Scientist: The target is a bacterial DUF86 domain-containing protein: MSNEELESFEALTGRFARLSDIIIQKVLRYFDVLDLEDTGTVRDRINRAEKKGVIETAEDFIQIRLLRNEIAHEYKSDTIYAIFESVLELTPILLKSIEKIISYSTRYTDPI

The starting minibinder is: DEEEEEEEEELFERLMKTDPDDPEFDRLYRELEKRADPSTPKGREYYYKVLQYFMDKVLKKALQ

Backbone model:
Amino acid sequence: MSNEELESFEALTGRFARLSDIIIQKVLRYFDVLDLEDTGTVRDRINRAEKKGVIETAEDFIQIRLLRNEIAHEYKSDTIYAIFESVLELTPILLKSIEKIISYSTRYTDPI
Amino acid sequence: DEEEEEEEEELFERLMKTDPDDPEFDRLYRELEKRADPSTPKGREYYYKVLQYFMDKVLKKALQ
């Protein structure tokens, strides 16, 4: 793999990890907080998001979270290609949920 | 208490001027969360506005 290709893959994985983190750790949590349901684990948060219709399949988002954590813990050379493959596989699922997340967010109004 | 509400307002204003990709954003975000009580109207307002910020600055841009 060329240095340019490696830099491109690292940029892709970095953007995937940041987006996943914002969605799972902040946006979905904020939905739960605003719905007065913010309890339990991250798995509970993901399961609630599935029930809300914000994500289609909780298991896919559990895999997204696991991949985000794997990206954060540094690659070994023999796992870097598997990580890139997983990012490419899961990105469409992540992006599909964004449309649902944005739609769901319109139910909240500025309290003013 | 008014002093706590002023601190929350200052943190919120700084947060909204900080790029979501800047490490300072996460620091300000956590400080605001420690203080903002979502069971109160003012705390709920901060949660709502930060949520809309993520929609506008992060999620909608990811679709583009």

Colleague: All structures and binding outcomes here are computational predictions, and none has been measured.

Scientist: The first round is Asp21→Glu/Leu59→Glu. Binder Asp21 forms a salt bridge with target Arg18, and Leu59 rests against target Ile23, Ile98, Ile101 and Ile102. Is the variant predicted to gain or lose affinity?

Colleague: It is predicted to lose a great deal. Glu21 has no steady partner, and Glu59 keeps only target Ile102. A charge among those isoleucines is probably costly, though the mutations aren't tested separately.

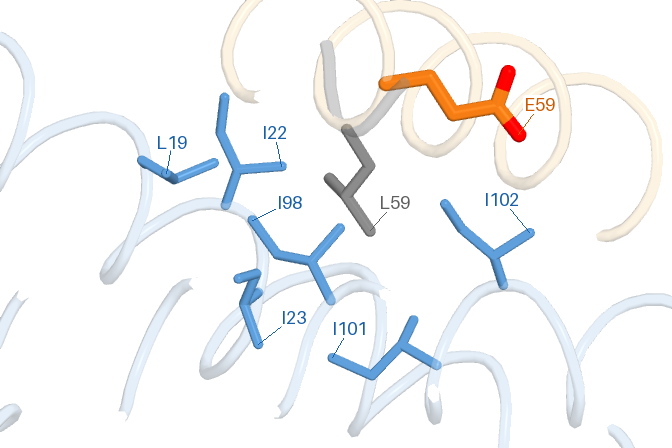
Leu59→Glu beside target Ile23, Ile98, Ile101 and Ile102, with the old side chain gray, the new one orange and target residues blue. Throughout, dashed lines are the polar contacts of just the one model drawn; only those that persist from model to model count as bonds in the text.

Scientist: In Tyr29→Leu/Glu33→Arg, the tyrosine touches target Lys26 and Tyr30, and the glutamate pairs with target Arg29. Would dropping this variant mean missing a better predicted binder?

Colleague: No, predicted binding falls sharply. No reliable bound arrangement emerges, perhaps because Arg33 would face another positive charge in target Arg29.

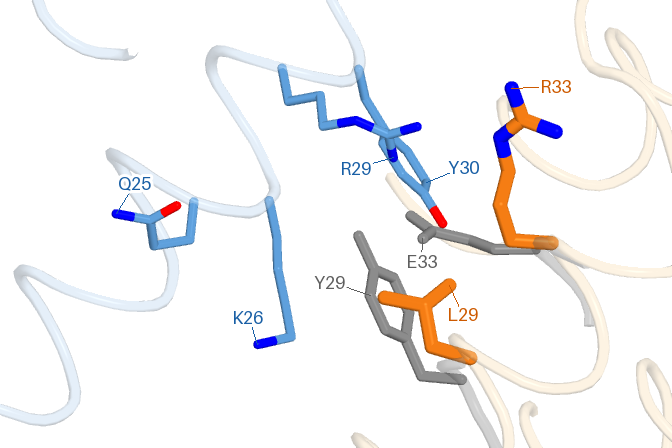
Tyr29→Leu/Glu33→Arg laid onto the earlier pose, near target Lys26, Arg29 and Tyr30.

Scientist: Should Asp21→Glu/Lys61→Ile go into affinity maturation? Asp21 pairs with target Arg18, while Lys61 has no consistent partner.

Colleague: Yes, it boosts predicted binding and becomes the working design. Glu21 keeps the salt bridge and lies against target Ile22, while Ile61 meets target Arg15, Arg18 and Leu19. The added nonpolar contact may explain the gain. Since Glu21 works here, Glu59 looks the likelier culprit in the first round.

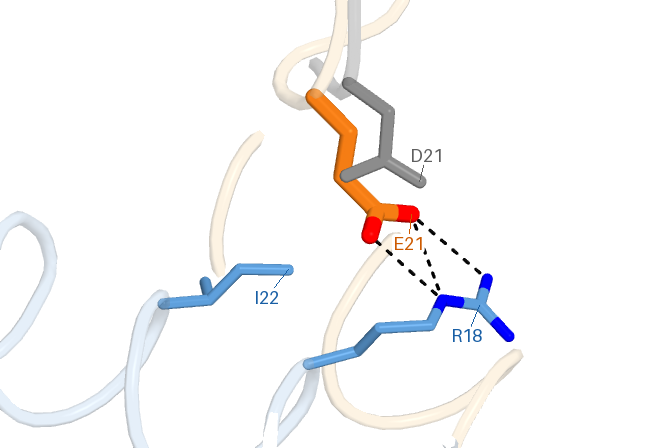
Asp21→Glu near target Arg18 and Ile22, with the old binder laid onto the new pose.

Scientist: Is Asp26→Asn/Pro38→Asp expected to keep, gain or lose binding? Asp26 pairs with target Lys26, and Pro38 sits against target Val33 and Leu36.

Colleague: It is expected to lose heavily, and the complex can't be placed with confidence. Removing a salt bridge and putting a charge beside nonpolar residues could both contribute.

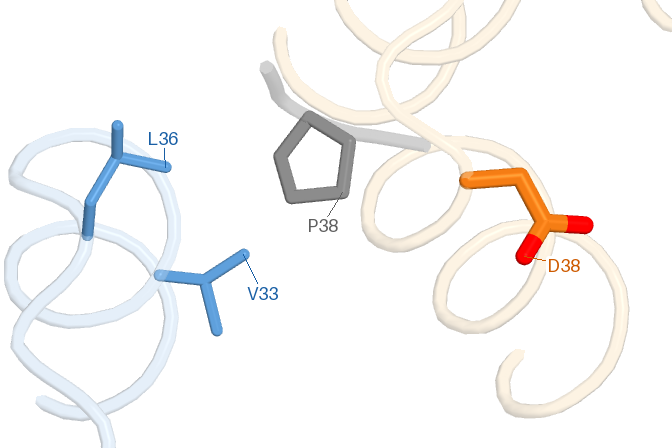
Pro38→Asp laid onto the earlier pose, beside target Val33 and Leu36.

Scientist: With Tyr48→Val/Met55→Ile, the tyrosine touches target Tyr108, and the methionine touches target Val27, Ile101 and Ile102. Is this a stronger or weaker predicted binder than the working design?

Colleague: A stronger one in the model, so both mutations stay. Val48 contacts target Leu34 and Tyr108, while Ile55 keeps only target Ile101. Compact branched side chains may fit this nonpolar face better, but the contacts alone don't explain the gain.

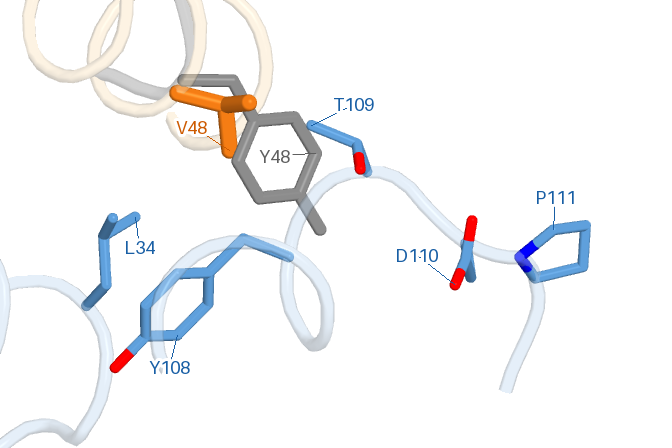
Tyr48→Val near target Leu34 and Tyr108.

Scientist: Does Asp26→Glu/Phe54→Glu gain or lose predicted affinity? Asp26 bridges to target Lys26, and Phe54 lies against that lysine and target Tyr30.

Colleague: It loses predicted affinity. Glu26 drops the bridge despite keeping its charge, and binder Glu21 leaves target Arg18. Glu54 retains both neighbors but is probably a poor substitute for a nonpolar ring.

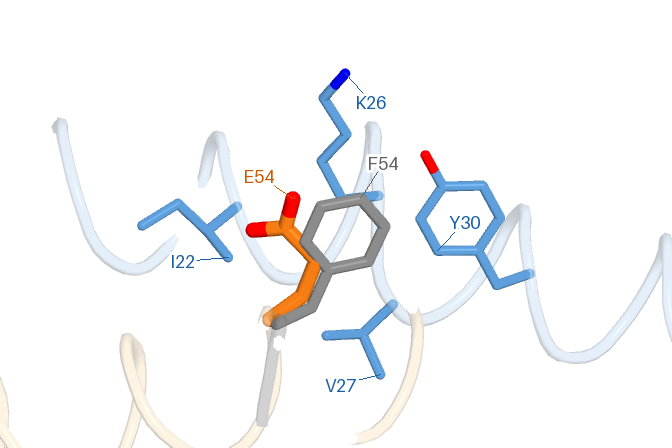
Phe54→Glu among target Ile22, Lys26, Val27 and Tyr30.

Scientist: I'm tempted to drop Tyr47→Val/Val50→Phe. Tyr47 covers target Tyr30, Val33 and Leu34, and Val50 also touches that tyrosine. Would I miss an improvement?

Colleague: No, modelled binding declines steeply. Both new residues keep the same partners, but binder Asp26 loses its salt bridge. Moving bulk along the helix may shift the fit, though the local contacts don't account for so large a loss.

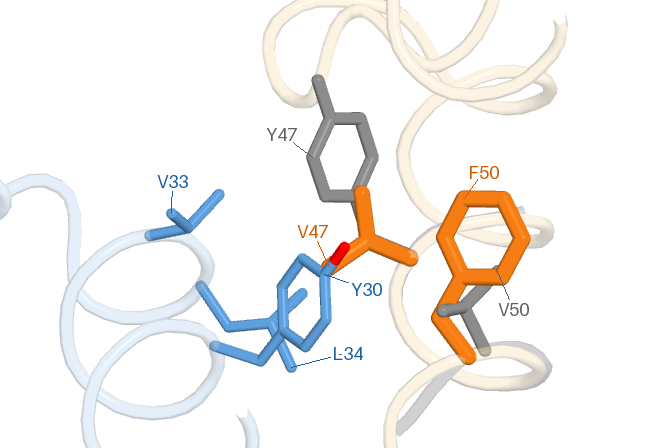
Tyr47→Val/Val50→Phe beside target Tyr30, Val33 and Leu34.

Scientist: Does Phe25→Leu/Phe54→Tyr belong in maturation? Both phenylalanines touch target Lys26, and Phe54 also touches target Tyr30.

Colleague: No, it seems to undermine predicted binding badly. Leu25 makes no lasting contact, and Tyr54 trades target Tyr30 for Ile22. Plain aromatic rings may suit the carbon stretch of target Lys26 best.

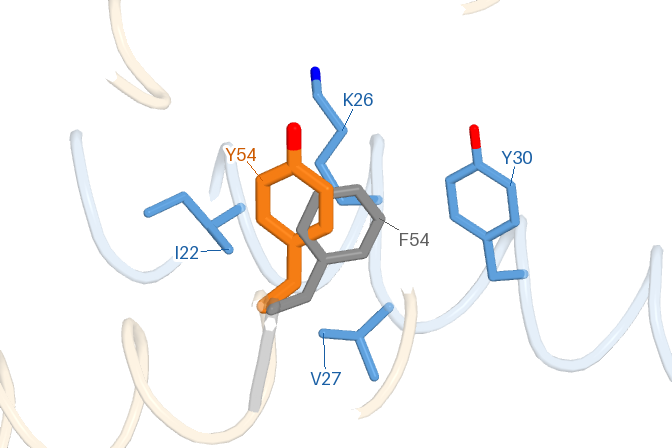
Phe54→Tyr with target Ile22, Lys26, Val27 and Tyr30.

Scientist: What is expected of Ser39→Leu/Tyr47→Trp? Ser39 only grazes target Leu36, while Tyr47 spans target Tyr30, Val33 and Leu34.

Colleague: A large loss of binding is predicted. Leu39 gets no better hold, and Trp47 keeps only target Tyr30. The larger ring may fit this patch poorly.

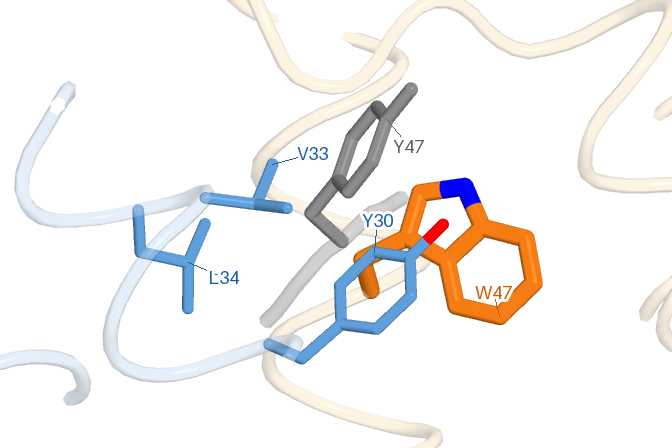
Tyr47→Trp near target Tyr30, Val33 and Leu34.

Scientist: Tyr47→Glu/Leu51→Val changes that same tyrosine and a leucine surrounded by target Val27, Tyr30, Phe31, Leu34 and Tyr108. Is it predicted to be stronger or weaker?

Colleague: Neither; predicted binding is about equal, and the working design stays. Glu47 retains target Val33 and Leu34, and Val51 retains target Tyr30, Phe31 and Leu34. The lost contacts don't explain this tolerance, but a ring at 47 appears dispensable in this combination.

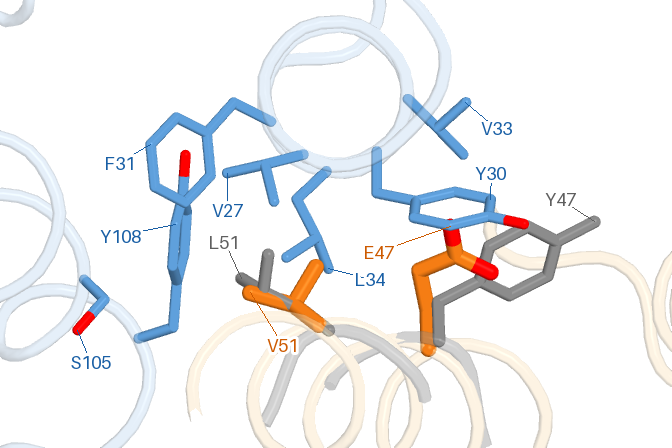
Tyr47→Glu/Leu51→Val among target Val27, Tyr30, Phe31, Val33, Leu34 and Tyr108.

Scientist: How does predicted affinity change with Leu51→Lys/Val58→Ile? Leu51 fills that same pocket, and Val58 touches target Ile22, Ile23 and Ile98.

Colleague: Predicted affinity drops greatly, with no dependable docking. A pocket that accepts valine probably can't accommodate lysine's charge, and extra bulk at 58 may add to the trouble.

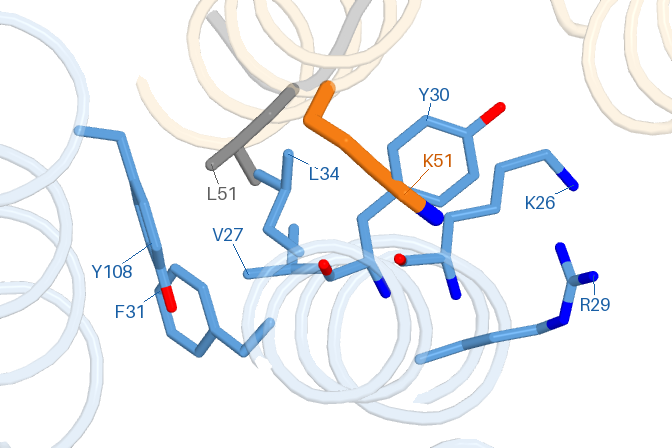
Leu51→Lys laid onto the earlier pose, near target Val27, Tyr30, Phe31, Leu34 and Tyr108.

Scientist: Would skipping Arg44→Met/Phe54→Tyr cost me a better binder? Arg44 touches target Leu34 and hydrogen-bonds to its backbone, while Phe54 meets target Lys26 and Tyr30.

Colleague: No, it is predicted to bind far less well. Met44 can't make that hydrogen bond and only brushes the leucine. Tyr54 keeps both partners and adds target Ile22, yet both variants carrying it fare poorly, so its hydroxyl may be unwelcome.

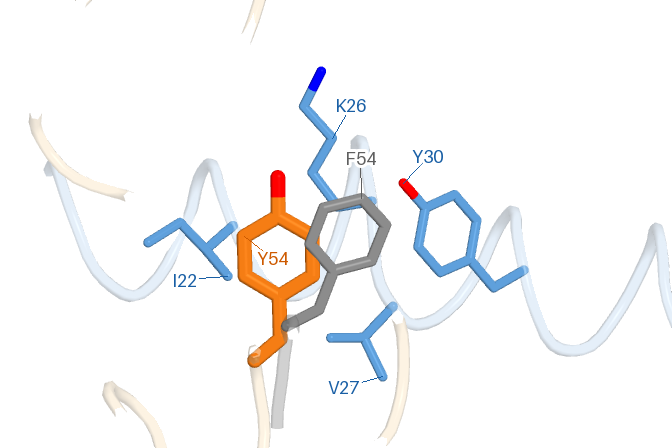
Phe54→Tyr beside target Ile22, Lys26, Val27 and Tyr30.

Scientist: Should Lys57→Glu/Ala62→Leu go forward? Lys57 sits near the similarly charged target Arg18, and Ala62 touches target Leu19.

Colleague: No, predicted binding weakens. Glu57 forms no salt bridge and just skims target Ile22. Leu62 adds target Ile98, but binder Glu21 loses some packing, so the added bulk may nudge the binder out of place.

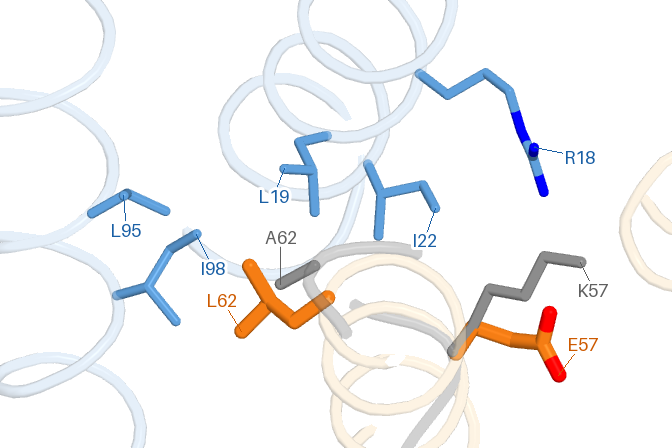
Lys57→Glu/Ala62→Leu near target Arg18, Leu19, Ile22 and Ile98.

Scientist: Is Phe54→Glu/Leu59→Ser likely to keep, gain or lose binding? Phe54 rests on target Lys26 and Tyr30, and Leu59 on target Ile102.

Colleague: A severe loss is predicted, and the binder docks differently. Glu54 now pairs with target Arg15 and Arg18, while Ser59 hardly reaches target Leu95. The new salt bridges apparently can't replace two hydrophobic anchors.

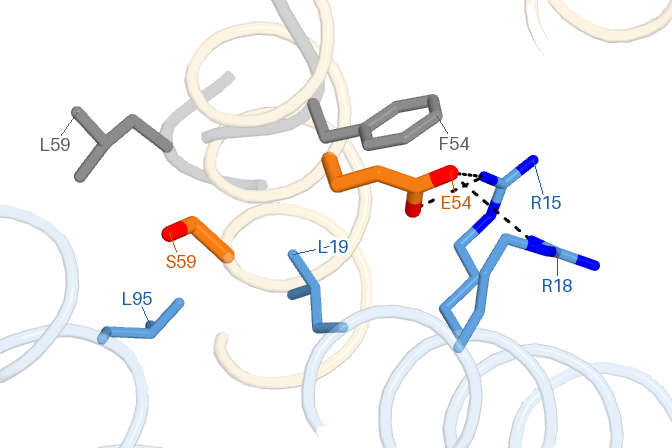
Phe54→Glu/Leu59→Ser near target Arg15, Arg18, Leu19 and Leu95, with the old binder laid onto the new pose.

Scientist: In Tyr29→Leu/Val58→Ala, the tyrosine now only brushes target Lys26, Arg29 and Tyr30, and the valine contacts target Ile22, Ile23 and Ile98. Stronger or weaker?

Colleague: Stronger by prediction, making it the working design. Leu29 settles against target Tyr30. Ala58 makes only light contact, but binder Ile55, Lys57 and Leu59 reach target Val27, Ile22 and Ile98, respectively, so a smaller residue may let the helix sit closer. This also points to Arg33 as the likelier problem in the second round.

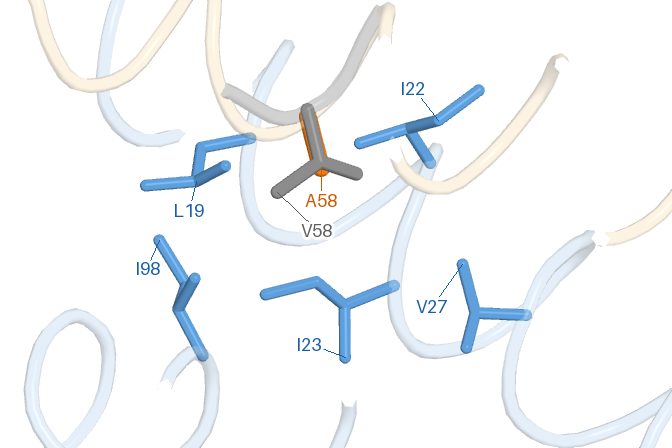
Val58→Ala among target Leu19, Ile22, Ile23, Val27 and Ile98.

Scientist: Does Glu21→Tyr/Glu33→Tyr raise or lower predicted affinity? The glutamates pair with target Arg18 and Arg29, respectively, and Glu33 also hydrogen-bonds to target Tyr30.

Colleague: It lowers predicted affinity. Tyr21 hydrogen-bonds to the backbone of target Arg18, and Tyr33 to target Tyr30, but these probably don't make up for both salt bridges.

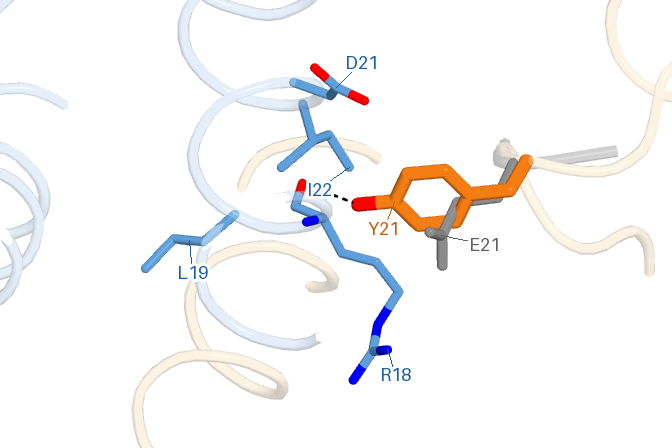
Glu21→Tyr near target Arg18, Leu19 and Ile22.

Scientist: Would I miss a gain by dropping Pro38→Val/Ala62→Ser? Pro38 touches target Val33 and Leu36, and Ala62's backbone hydrogen-bonds to target Arg15.

Colleague: No, predicted binding is about the same, so the working design stands. Val38 moves to target Leu34, and Ser62 lightly touches target Leu19, Leu95 and Ile98. Staying nonpolar at 38 and small at 62 may be enough.

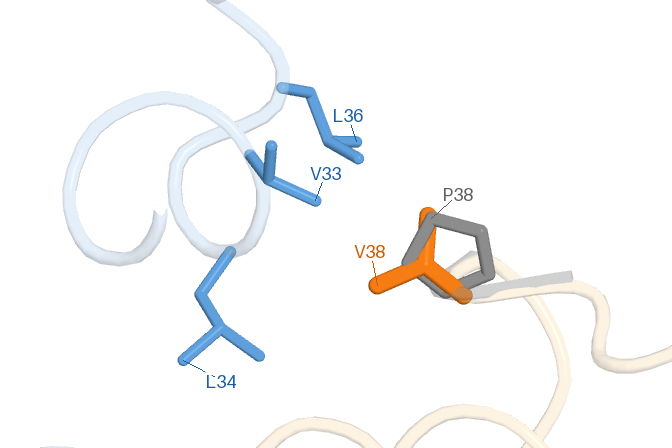
Pro38→Val beside target Val33, Leu34 and Leu36.

Scientist: Is Phe25→Tyr/Tyr47→Val worth maturing? Phe25 lies on target Lys26, and Tyr47 on target Tyr30, Val33 and Leu34.

Colleague: No, computed binding is much poorer. Tyr25 finds no stable contact, Val47 keeps only target Leu34, and the salt bridges from binder Glu21 and Asp26 disappear. Either mutation might be unsettling the wider interface.

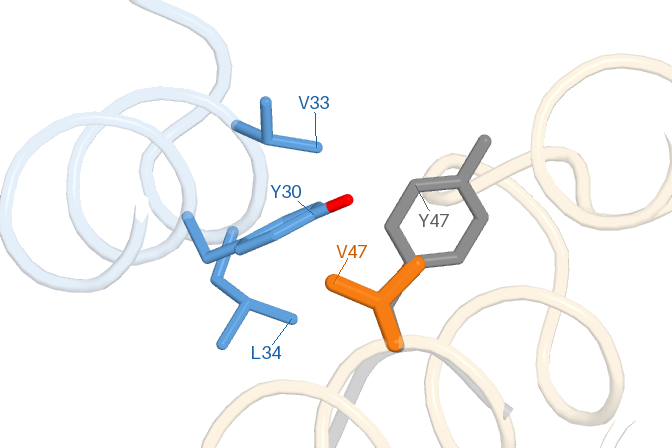
Tyr47→Val with target Tyr30, Val33 and Leu34.

Scientist: What is expected for Tyr47→Trp/Ala62→Phe? Tyr47 covers that same patch, and Ala62 has its backbone bond to target Arg15.

Colleague: It is expected to lose binding. Trp47 lets go of target Val33, and Phe62 contacts target Leu95 and Ile98 without the backbone bond. Both rings may be too bulky, in line with the earlier enlargements at these positions.

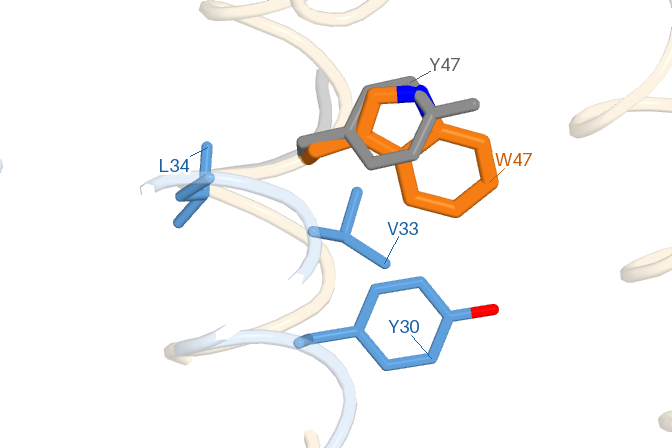
Tyr47→Trp beside target Tyr30, Val33 and Leu34.

Scientist: Which design is best overall?

Colleague: The one carrying Asp21→Glu/Tyr29→Leu/Tyr48→Val/Met55→Ile/Val58→Ala/Lys61→Ile, which is predicted to bind far better than the starting design: DEEEEEEEEELFERLMKTDPEDPEFDRLLRELEKRADPSTPKGREYYVKVLQYFIDKALKIALQ

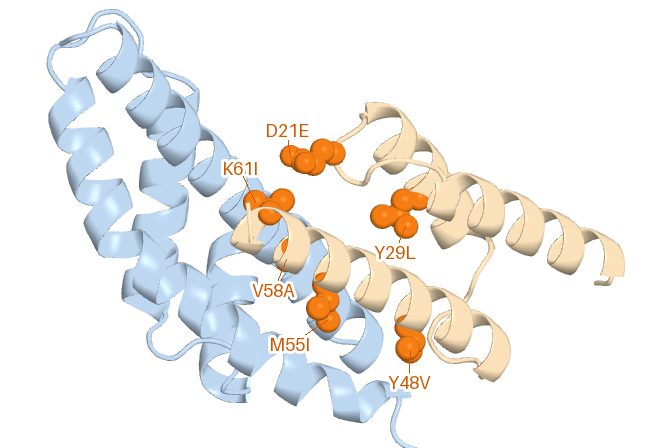
The final complex, with the target pale blue, the binder pale orange and side chains that differ from the start shown as orange spheres.

Scientist: What does this target want from a binder?

Colleague: The predictions favor a hydrophobic helix face of moderately sized side chains. Binder Val48, Leu51, Ile55, Leu59 and Ile61 cover a strip running from target Leu34 and Tyr108, past Val27 and Ile101, to Leu19. Phenylalanines at binder 25 and 54 suit target Lys26, and Leu29 and Tyr47 rest on target Tyr30. Binder positions 58 and 62 seem best kept small.

Around that core, the predictions favor binder Glu21, Asp26 and Glu33 opposite target Arg18, Lys26 and Arg29, with binder Arg44 bonding to the backbone of target Leu34. They argue against charges at binder 51, 54 or 59, tyrosine at 54, valine or tryptophan at 47, and giving up those salt bridges. Because the mutations come in pairs, each single-position preference remains an inference.